Point mutations in a nanobody against a fungal ricin B lectin domain

A phenylalanine lying on a strand, with both charged and polar residues around it, is the most distinctive residue of the site examined here. The target is the Ricin B lectin domain-containing protein of Collybiopsis luxurians FD-317 M1, possibly a single domain of it, and the binder is a nanobody (VHH). All complexes are computed, and every effect on binding is judged from those predictions rather than measured.

Target sequence: MSPPAAGNYYIKNKASGYYVTSDGKDSSSTAVHTTKPNGDLDDKFVFNLRKGDSDQYFISANYSGANVPMCEIIQPGSTVIWTTNGQVFRILDAGPGLYNIRLLGENRFWYDDVASIQPFRTILLNTGRTGDACNWMLQAA

Starting nanobody sequence: QVQLQESGGGLVQAGGSLRLSCAVSGITVSSAYMYWYRQAPGKQRELVAIITRGGGTDYADSAKGRFTISRDNTKNTVYLQMDNLKPEDTAVYYCNAVGKGEFYWGQGTQVTVSS

Structure prediction before any mutation:
């Protein structure tokens, strides 16, 4: 399985069915969330994957403005936040139509906490990639 | 303008050591994710070592236990200490920086390990 093509995507969690969103929360140093869309997916659910070397990508909101907010985890943090610096993440094949999103330099993966009942969930980090909470679907936007 | 300049390559006997340097301008090394890559003739470029903004390090299996990535924030320089060198370590070594939402590459430095 090849890494995904660079481009714009909706990023959906396999376990929760929630989508990564920039809805009203893409200020620097605030958490990146998932939510269940109310009807059709709008542009707040569109994320750009900009490819680096091999399986490495910047992940950013596809959002018009002076600064394009990017996803980053500032060590030793435990959640994904918005920054203007960004970092690359590894996007790894996790089975048919599924990917894991992993940190460089650490064996930690993005996951959506399916035990949470909150309508907006913070993207957390899990050691290892067991279970569908670490599996993400990339739907071309 | 971000610039990366590698140095310290050369010819060395198997079992020997080299220290590569990557002098960086236009970006602060402690604010970037810094990498060493290498490319042998006829092979794909491969990751060798990583140092994150927070100082965490990781290595390719072929480098573990022999190579050490480090940085000196006062000199804005990243290093690759390579010990117990083997002929299969022969390659052009590249410094790479990720920061300010961009990727930056140096020109590379040749390392040749003779048997």
């Amino acid at each position: 399985m090849s890494p995904p093509a660079a481009g714009n995507y909706y990023i959906k969690n396999k376990a929760s069915g929630y989508y990564v969103t920039s809805d009203g929360k893409d200020s620097s140093s605030t958490a990146v969330h998932t939510t269940k869309p109310n009807g059709d997916l709008d542009d707040k659910f569109v994320f750009n994957l900009r490819k680096g070397d091999s399986d490495q990508y910047f992940i950013s909101a596809n959002y018009s403005g002076a600064n394009v907010p990017m996803c980053e985890i500032i060590q030793p943090g435990s959640t994904v936040i918005w920054t203007t610096n960004g970092q690359v993440f590894r996007i790894l094949d996790a089975g048919p139509g599924l990917y894991n999103i992993r940190l460089l330099g650490e064996n930690r993966f993005w996951y959506d906490d399916v035990a949470s009942i909150q309508p907006f969930r913070t993207i957390l980090l899990n050691t290892g990639r067991t279970g569908d909470a670490c599996n993400w679907m990339l739907q071309a936007a | 303008q971000v610039q990366l300049q590698e140095s310290g390559g050369g010819l060395v006997q198997a079992g020997g050591s080299l220290r590569l340097s990557c002098a960086v301008s236009g970006i602060t090394v402690s604010s970037a994710y810094m990498y060493w890559y290498r490319q042998a003739p006829g092979k794909q470029r491969e990751l060798v070592a990583i140092i994150t903004r927070g100082g965490g390090t990781d290595y390719a299996d072929s480098a573990k236990g022999r190579f050490t990535i480090s940085r000196d924030n006062t000199k804005n320089t990243v290093y690759l200490q390579m010990d117990n060198l083997k002929p299969e370590d022969t390659a052009v070594y590249y410094c790479n920086a990720v920061g300010k939402g961009e990727f930056y590459w140096g020109q590379g430095t040749q390392v040749t390990v003779s048997s």

Numbering is sequential along each chain and follows no antibody scheme. At the start, the nanobody's CDR3 covers target F58 and reaches target R50, N85 and V88. CDR1 and CDR2 meet target E72 and the loops bearing Q87 and L104, while framework Y37 hydrogen-bonds to target Q56 and framework R45 forms a salt bridge with target D53. All mutations are in the nanobody. Each mutant is compared with the template, the best design up to that point.

E102->L, in CDR3, is predicted to weaken binding. The glutamate forms a salt bridge with target R50, which leucine cannot do. The mutant cannot be placed reliably on the target, so it is unclear whether the missing charge or the added hydrophobic side chain is responsible. The starting design remains the template.

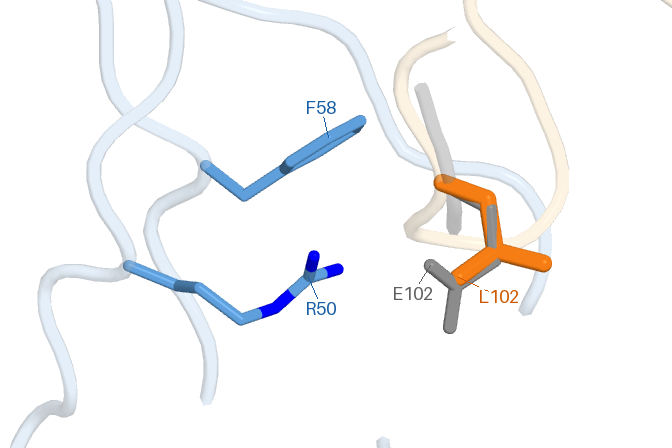
E102->L beside target R50 and F58, with the old side chain in gray, the new one in orange and target residues in blue. Throughout, dashed lines are the polar contacts of just the one model drawn; the description keeps to bonds found in a majority of the models.

With F103->M, also in CDR3, predicted affinity rises sharply. The phenylalanine rests against target K51, G52, F58 and V88; methionine keeps the contacts with G52, F58 and V88 and gives up K51. As it gains no new partner, the benefit probably lies in fit: a flexible hydrophobic chain may settle against this surface more easily than a rigid ring. This mutant becomes the template.

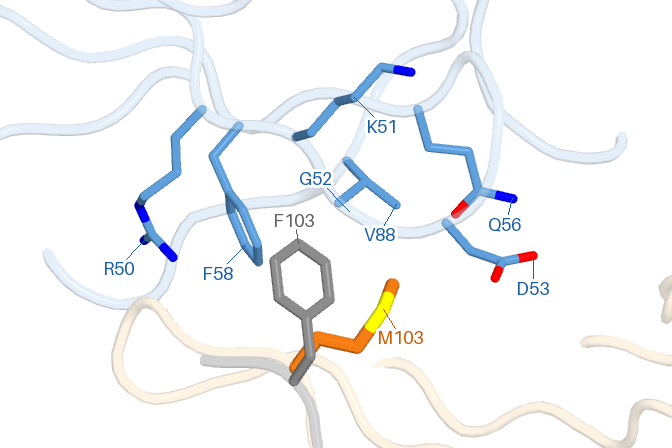
F103->M with target K51, G52, F58, V88 and their neighbours.

E102->Q leaves predicted binding about the same. The salt bridge with target R50 gives way to glancing contact with target R50 and F58, and nanobody R53 loses a hydrogen bond to target N85. Neither interaction appears essential in this template, which is retained.

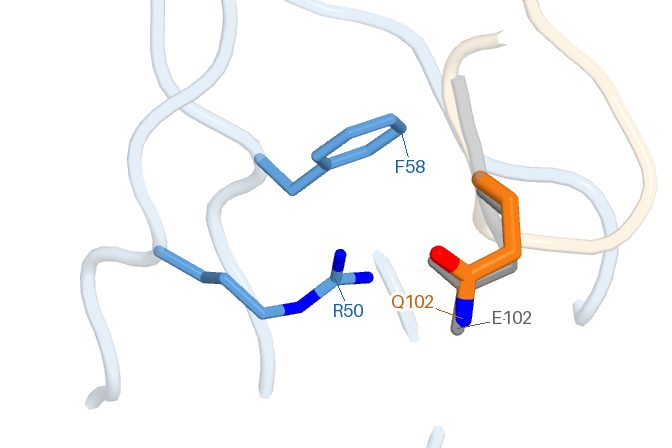
E102->Q near target R50 and F58.

E102->Y likewise makes no appreciable difference to predicted affinity, and is not adopted. Tyrosine only brushes target R50 and F58, in place of the salt bridge. Since two uncharged residues are tolerated, charge loss alone is an unlikely explanation for the leucine result, although that mutant was made before M103 was present.

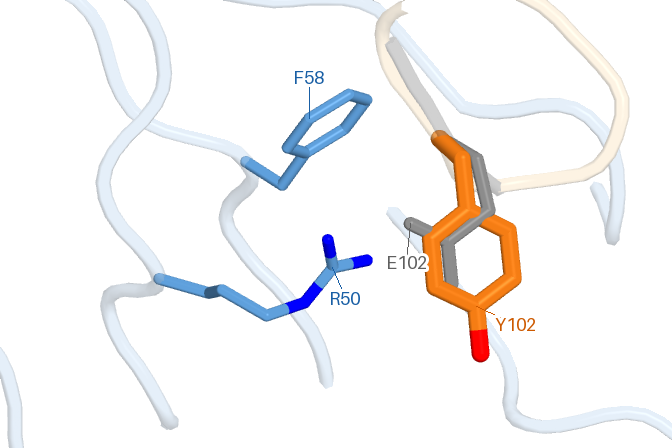
E102->Y near target R50 and F58.

The CDR3 mutant G101->I is far less likely to bind, by the model. The glycine backbone hydrogen-bonds to target R50 and to the backbone of target N85, whereas the mutant has no dependable bound arrangement. Such a close main-chain approach may leave no room for a side chain, or may need a conformation that only glycine adopts easily. G101 stays.

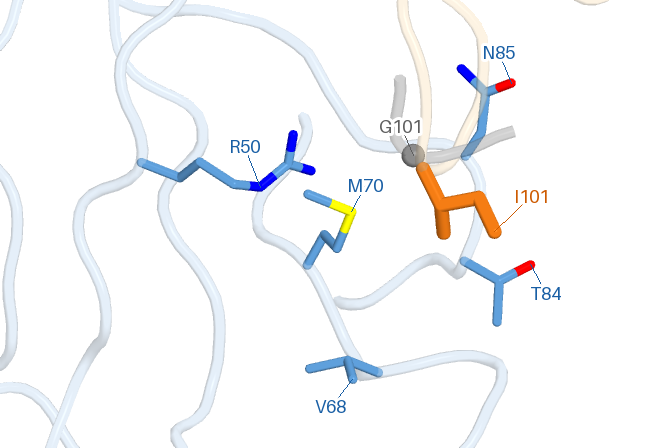
G101->I, laid onto the template's pose, with target R50, M70, T84 and N85.

Y33->F, in CDR1, is expected to hurt binding greatly. In the template, the tyrosine lies against target E72 and Q87 and hydrogen-bonds to E72 and the backbone of target I73. Phenylalanine preserves the packing but loses these bonds. Elsewhere, nanobody I50 loses contact with target L104, and nanobody R53 its hydrogen bond to target N85. Because the mutation removes only the hydroxyl, that group appears to be an important anchor, and the tyrosine is kept.

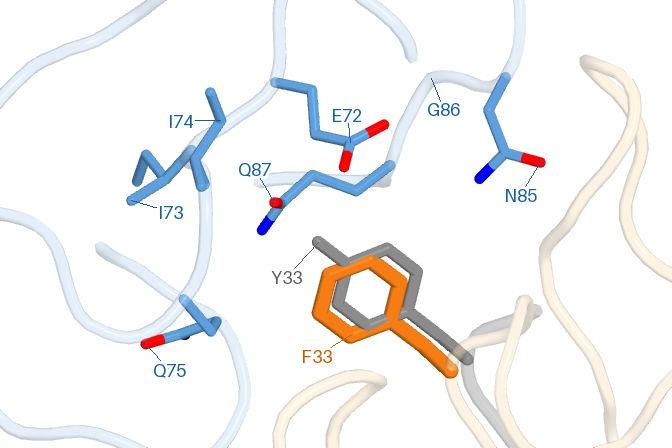
Y33->F with target E72, I73, Q87 and nearby loop residues.

For V98->Y, in CDR3, predicted affinity falls steeply. The valine fits against target F58, Q87 and V88, but with tyrosine the model finds no convincing placement for the nanobody. A large ring plausibly overfills a space suited to a compact side chain. The template is unchanged.

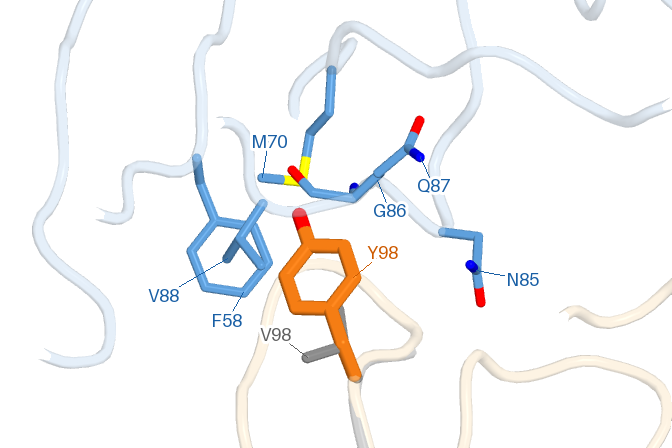
V98->Y, overlaid on the template's pose, with target F58, Q87 and V88.

T52->N, in CDR2, is predicted to strengthen binding. Threonine only grazes target Q75, while asparagine forms a hydrogen bond with it. The amide reaches slightly farther than the threonine hydroxyl and can both donate and accept, which probably suits this loop glutamine. The mutation is carried forward, so the template is now T52->N/F103->M.

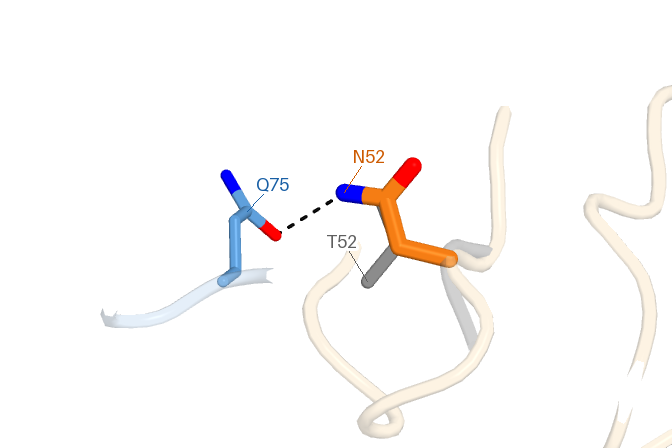
T52->N beside target Q75.

R53->E, at the next CDR2 position, makes the nanobody much less likely to bind, by the model. The arginine forms a salt bridge with target E72 and lies along both E72 and target N85. No trustworthy complex is obtained for the mutant. Reversing the charge would put two carboxylates close together, so repulsion probably compounds the loss of the salt bridge. R53 is retained.

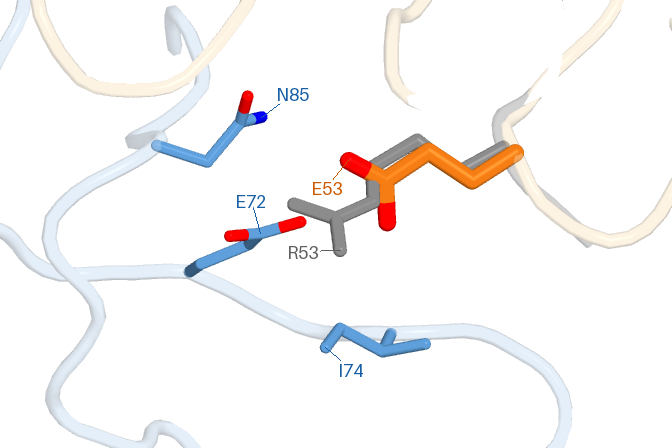
R53->E, laid onto the template's pose, with target E72, I74 and N85.

Predicted affinity holds roughly steady with D58->E, in CDR2. The aspartate touches target G105; the longer glutamate also reaches target E106, and nanobody V98 picks up contact with target V88. The added packing may be offset by bringing a negative charge close to E106. The template keeps its aspartate.

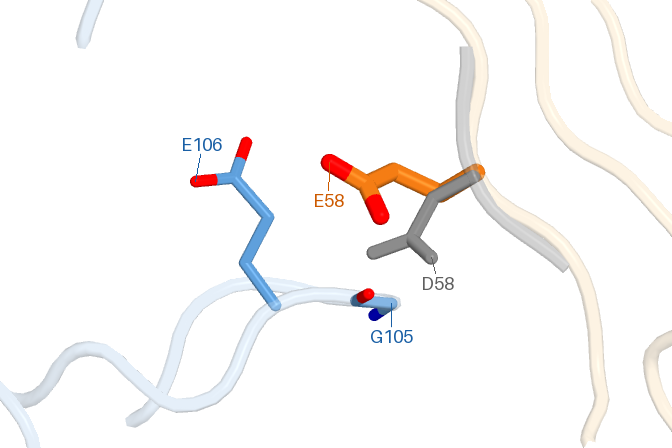
D58->E with target G105 and E106.

Y35->D, in CDR1, is predicted to weaken binding severely. The tyrosine ring sits against target L104, and the aspartate mutant cannot be positioned with confidence. A short, charged side chain is presumably a poor partner for leucine, removing hydrophobic cover and carrying a cost if buried. The mutation is dropped.

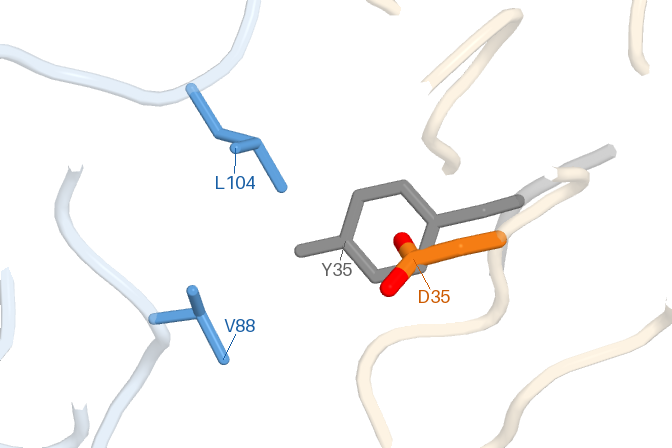
Y35->D near target V88 and L104.

Y33->R is expected to hurt binding. Like tyrosine, arginine lies against target E72 and Q87 and hydrogen-bonds to the target I73 backbone; it also makes a salt bridge with E72 and a hydrogen bond to Q87. Nanobody M103 gains contact with target D53, but nanobody N52 now touches target Q75 without bonding to it, and nanobody D58 leaves target G105. The local contacts do not explain the decline, which may come from these shifts elsewhere. Y33 stays.

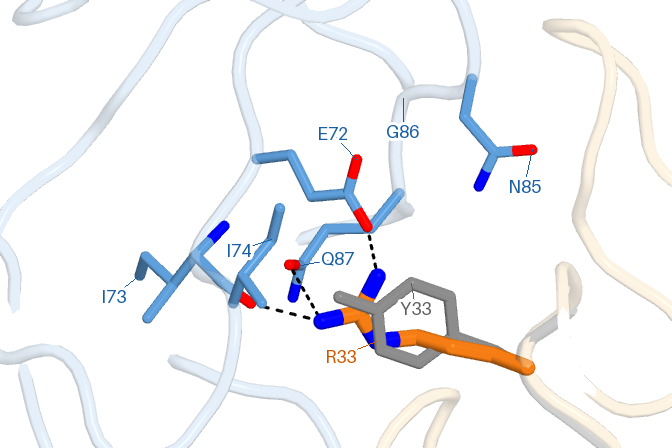
Y33->R with target E72, I73, Q87 and adjacent residues.

With V98->A, predicted affinity falls. In the current template the valine presses against target F58 and Q87, whereas alanine scarcely reaches F58. Nanobody R53 also loses its packing against target E72, and the backbone-to-backbone bond with target N85 moves from nanobody G101 to K100, replacing the bond K100 made before. Alanine seems too small to fill the space and steady CDR3, and it is not adopted.

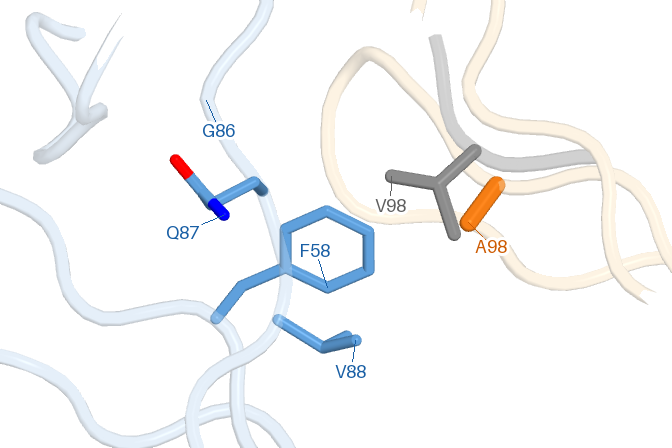
V98->A with target F58, G86, Q87 and V88.

G99->A, in CDR3, is predicted to leave binding essentially unchanged. Glycine and alanine both make only marginal contact with target N85. There appears to be room for a methyl group but little for it to gain, so the template stands.

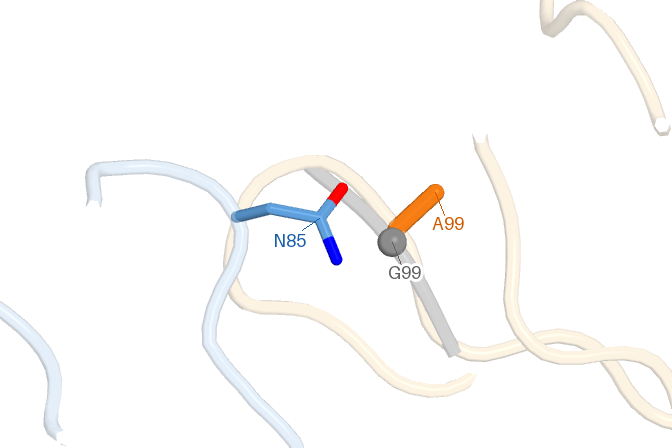
G99->A beside target N85.

The Y33->N mutant is less likely to bind, by the model. Asparagine keeps a hydrogen bond to target E72 and bonds to the backbone of target G86 instead of I73, but it loses the ring's packing against E72 and Q87. Nanobody D58 also comes close to the like charge of target E106. Taken together, the substitutions at position 33 suggest that both the ring and its hydroxyl matter, with the polar residues costing less than phenylalanine did in an earlier template. Tyrosine is retained.

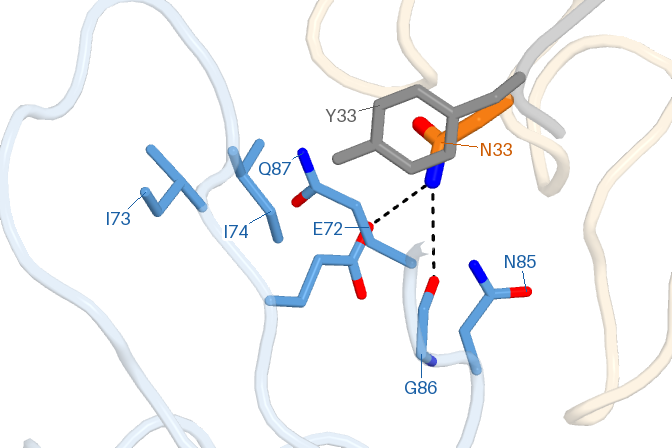
Y33->N with target E72, I73, G86 and Q87.

V98->H is predicted to weaken binding greatly. Histidine still meets target F58 but exchanges target Q87 for V88, and nanobody R53 no longer lies against target E72. With alanine, tyrosine and histidine all faring worse than valine, the position appears to need a hydrophobic side chain of closely matched size. V98 is kept.

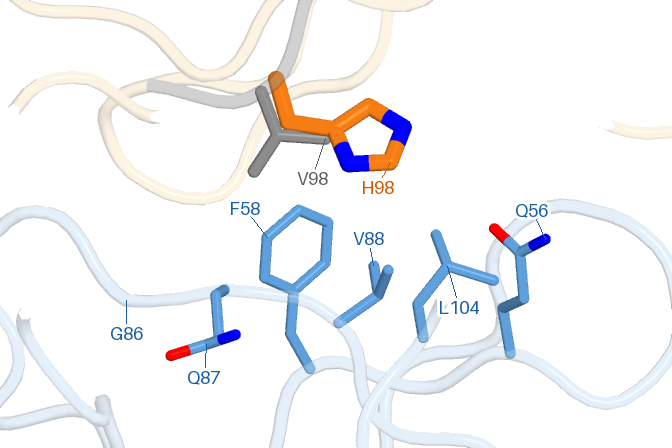
V98->H with target F58, Q87, V88 and surrounding residues.

With G101->S, predicted affinity drops sharply. The template's backbone hydrogen bonds to target R50 and N85 cannot be traced in the mutant, whose placement is too uncertain. A small polar residue thus fares much as isoleucine does, supporting the inference that glycine is needed for space or backbone shape. The template is unchanged.

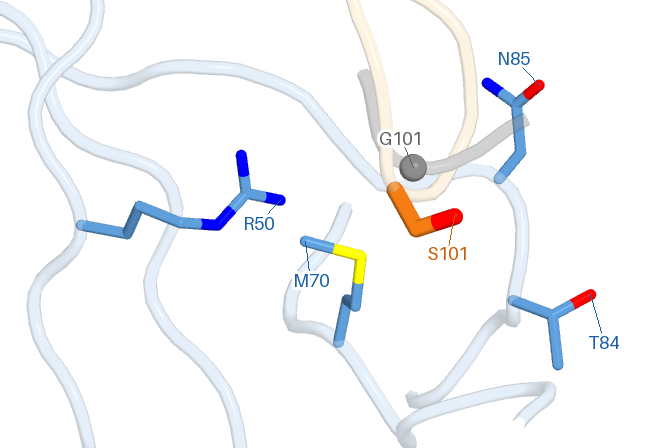
G101->S, overlaid on the template's pose, with target R50, M70, T84 and N85.

D58->L is expected to hurt binding. Leucine touches target E106 instead of G105, and nanobody V98 gains contact with target V88. Given that glutamate is tolerated, the cost may come from losing the G105 contact or from setting a hydrophobic group against a charged loop residue. The mutation is not carried forward.

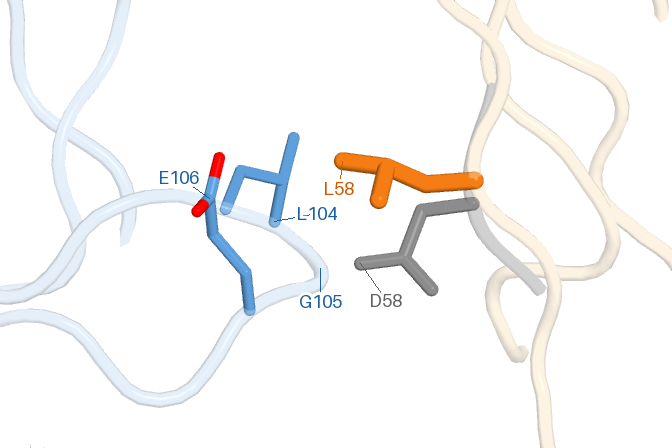
D58->L with target L104, G105 and E106.

The best design overall is T52->N/F103->M. Its complex is modelled with confidence, and it is predicted to bind much more strongly than the starting nanobody.

Final nanobody sequence: QVQLQESGGGLVQAGGSLRLSCAVSGITVSSAYMYWYRQAPGKQRELVAIINRGGGTDYADSAKGRFTISRDNTKNTVYLQMDNLKPEDTAVYYCNAVGKGEMYWGQGTQVTVSS

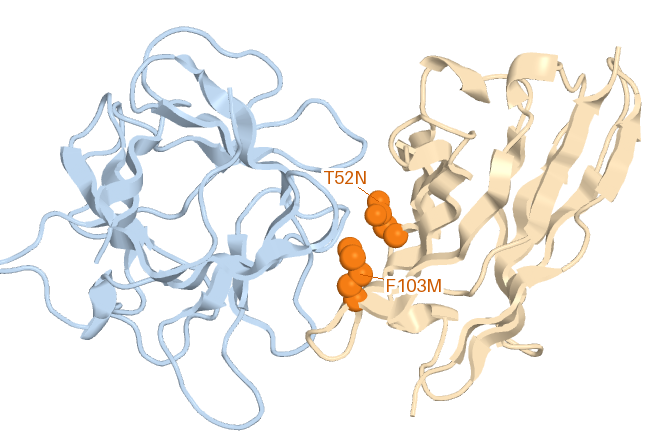
The final complex, with the target in pale blue, the nanobody in pale orange and the side chains that differ from the start as orange spheres.

The predictions favor a binder that covers target F58 with well-fitted, non-aromatic hydrophobic residues: valine at nanobody position 98, and methionine at 103, where it also meets target G52 and V88. Around target E72 they favor tyrosine at 33, supplying both a ring and a hydroxyl, and arginine at 53, supplying positive charge. Asparagine at 52 provides a hydrogen bond to target Q75, tyrosine at 35 covers target L104, and glycine at 101 lets the backbone bond to target R50 and N85. Framework Y37 and R45 keep their contacts with target Q56 and D53, but their contribution is untested.

There is more latitude at nanobody position 99, which accepts alanine, at 102, which accepts glutamine or tyrosine, and at 58, where either acidic residue serves. The predictions argue against a side chain at 101, a ring or an undersized residue at 98, replacing the tyrosine at 33, acidic residues at 35 or 53, and leucine at 58 or, at least in the starting design, at 102.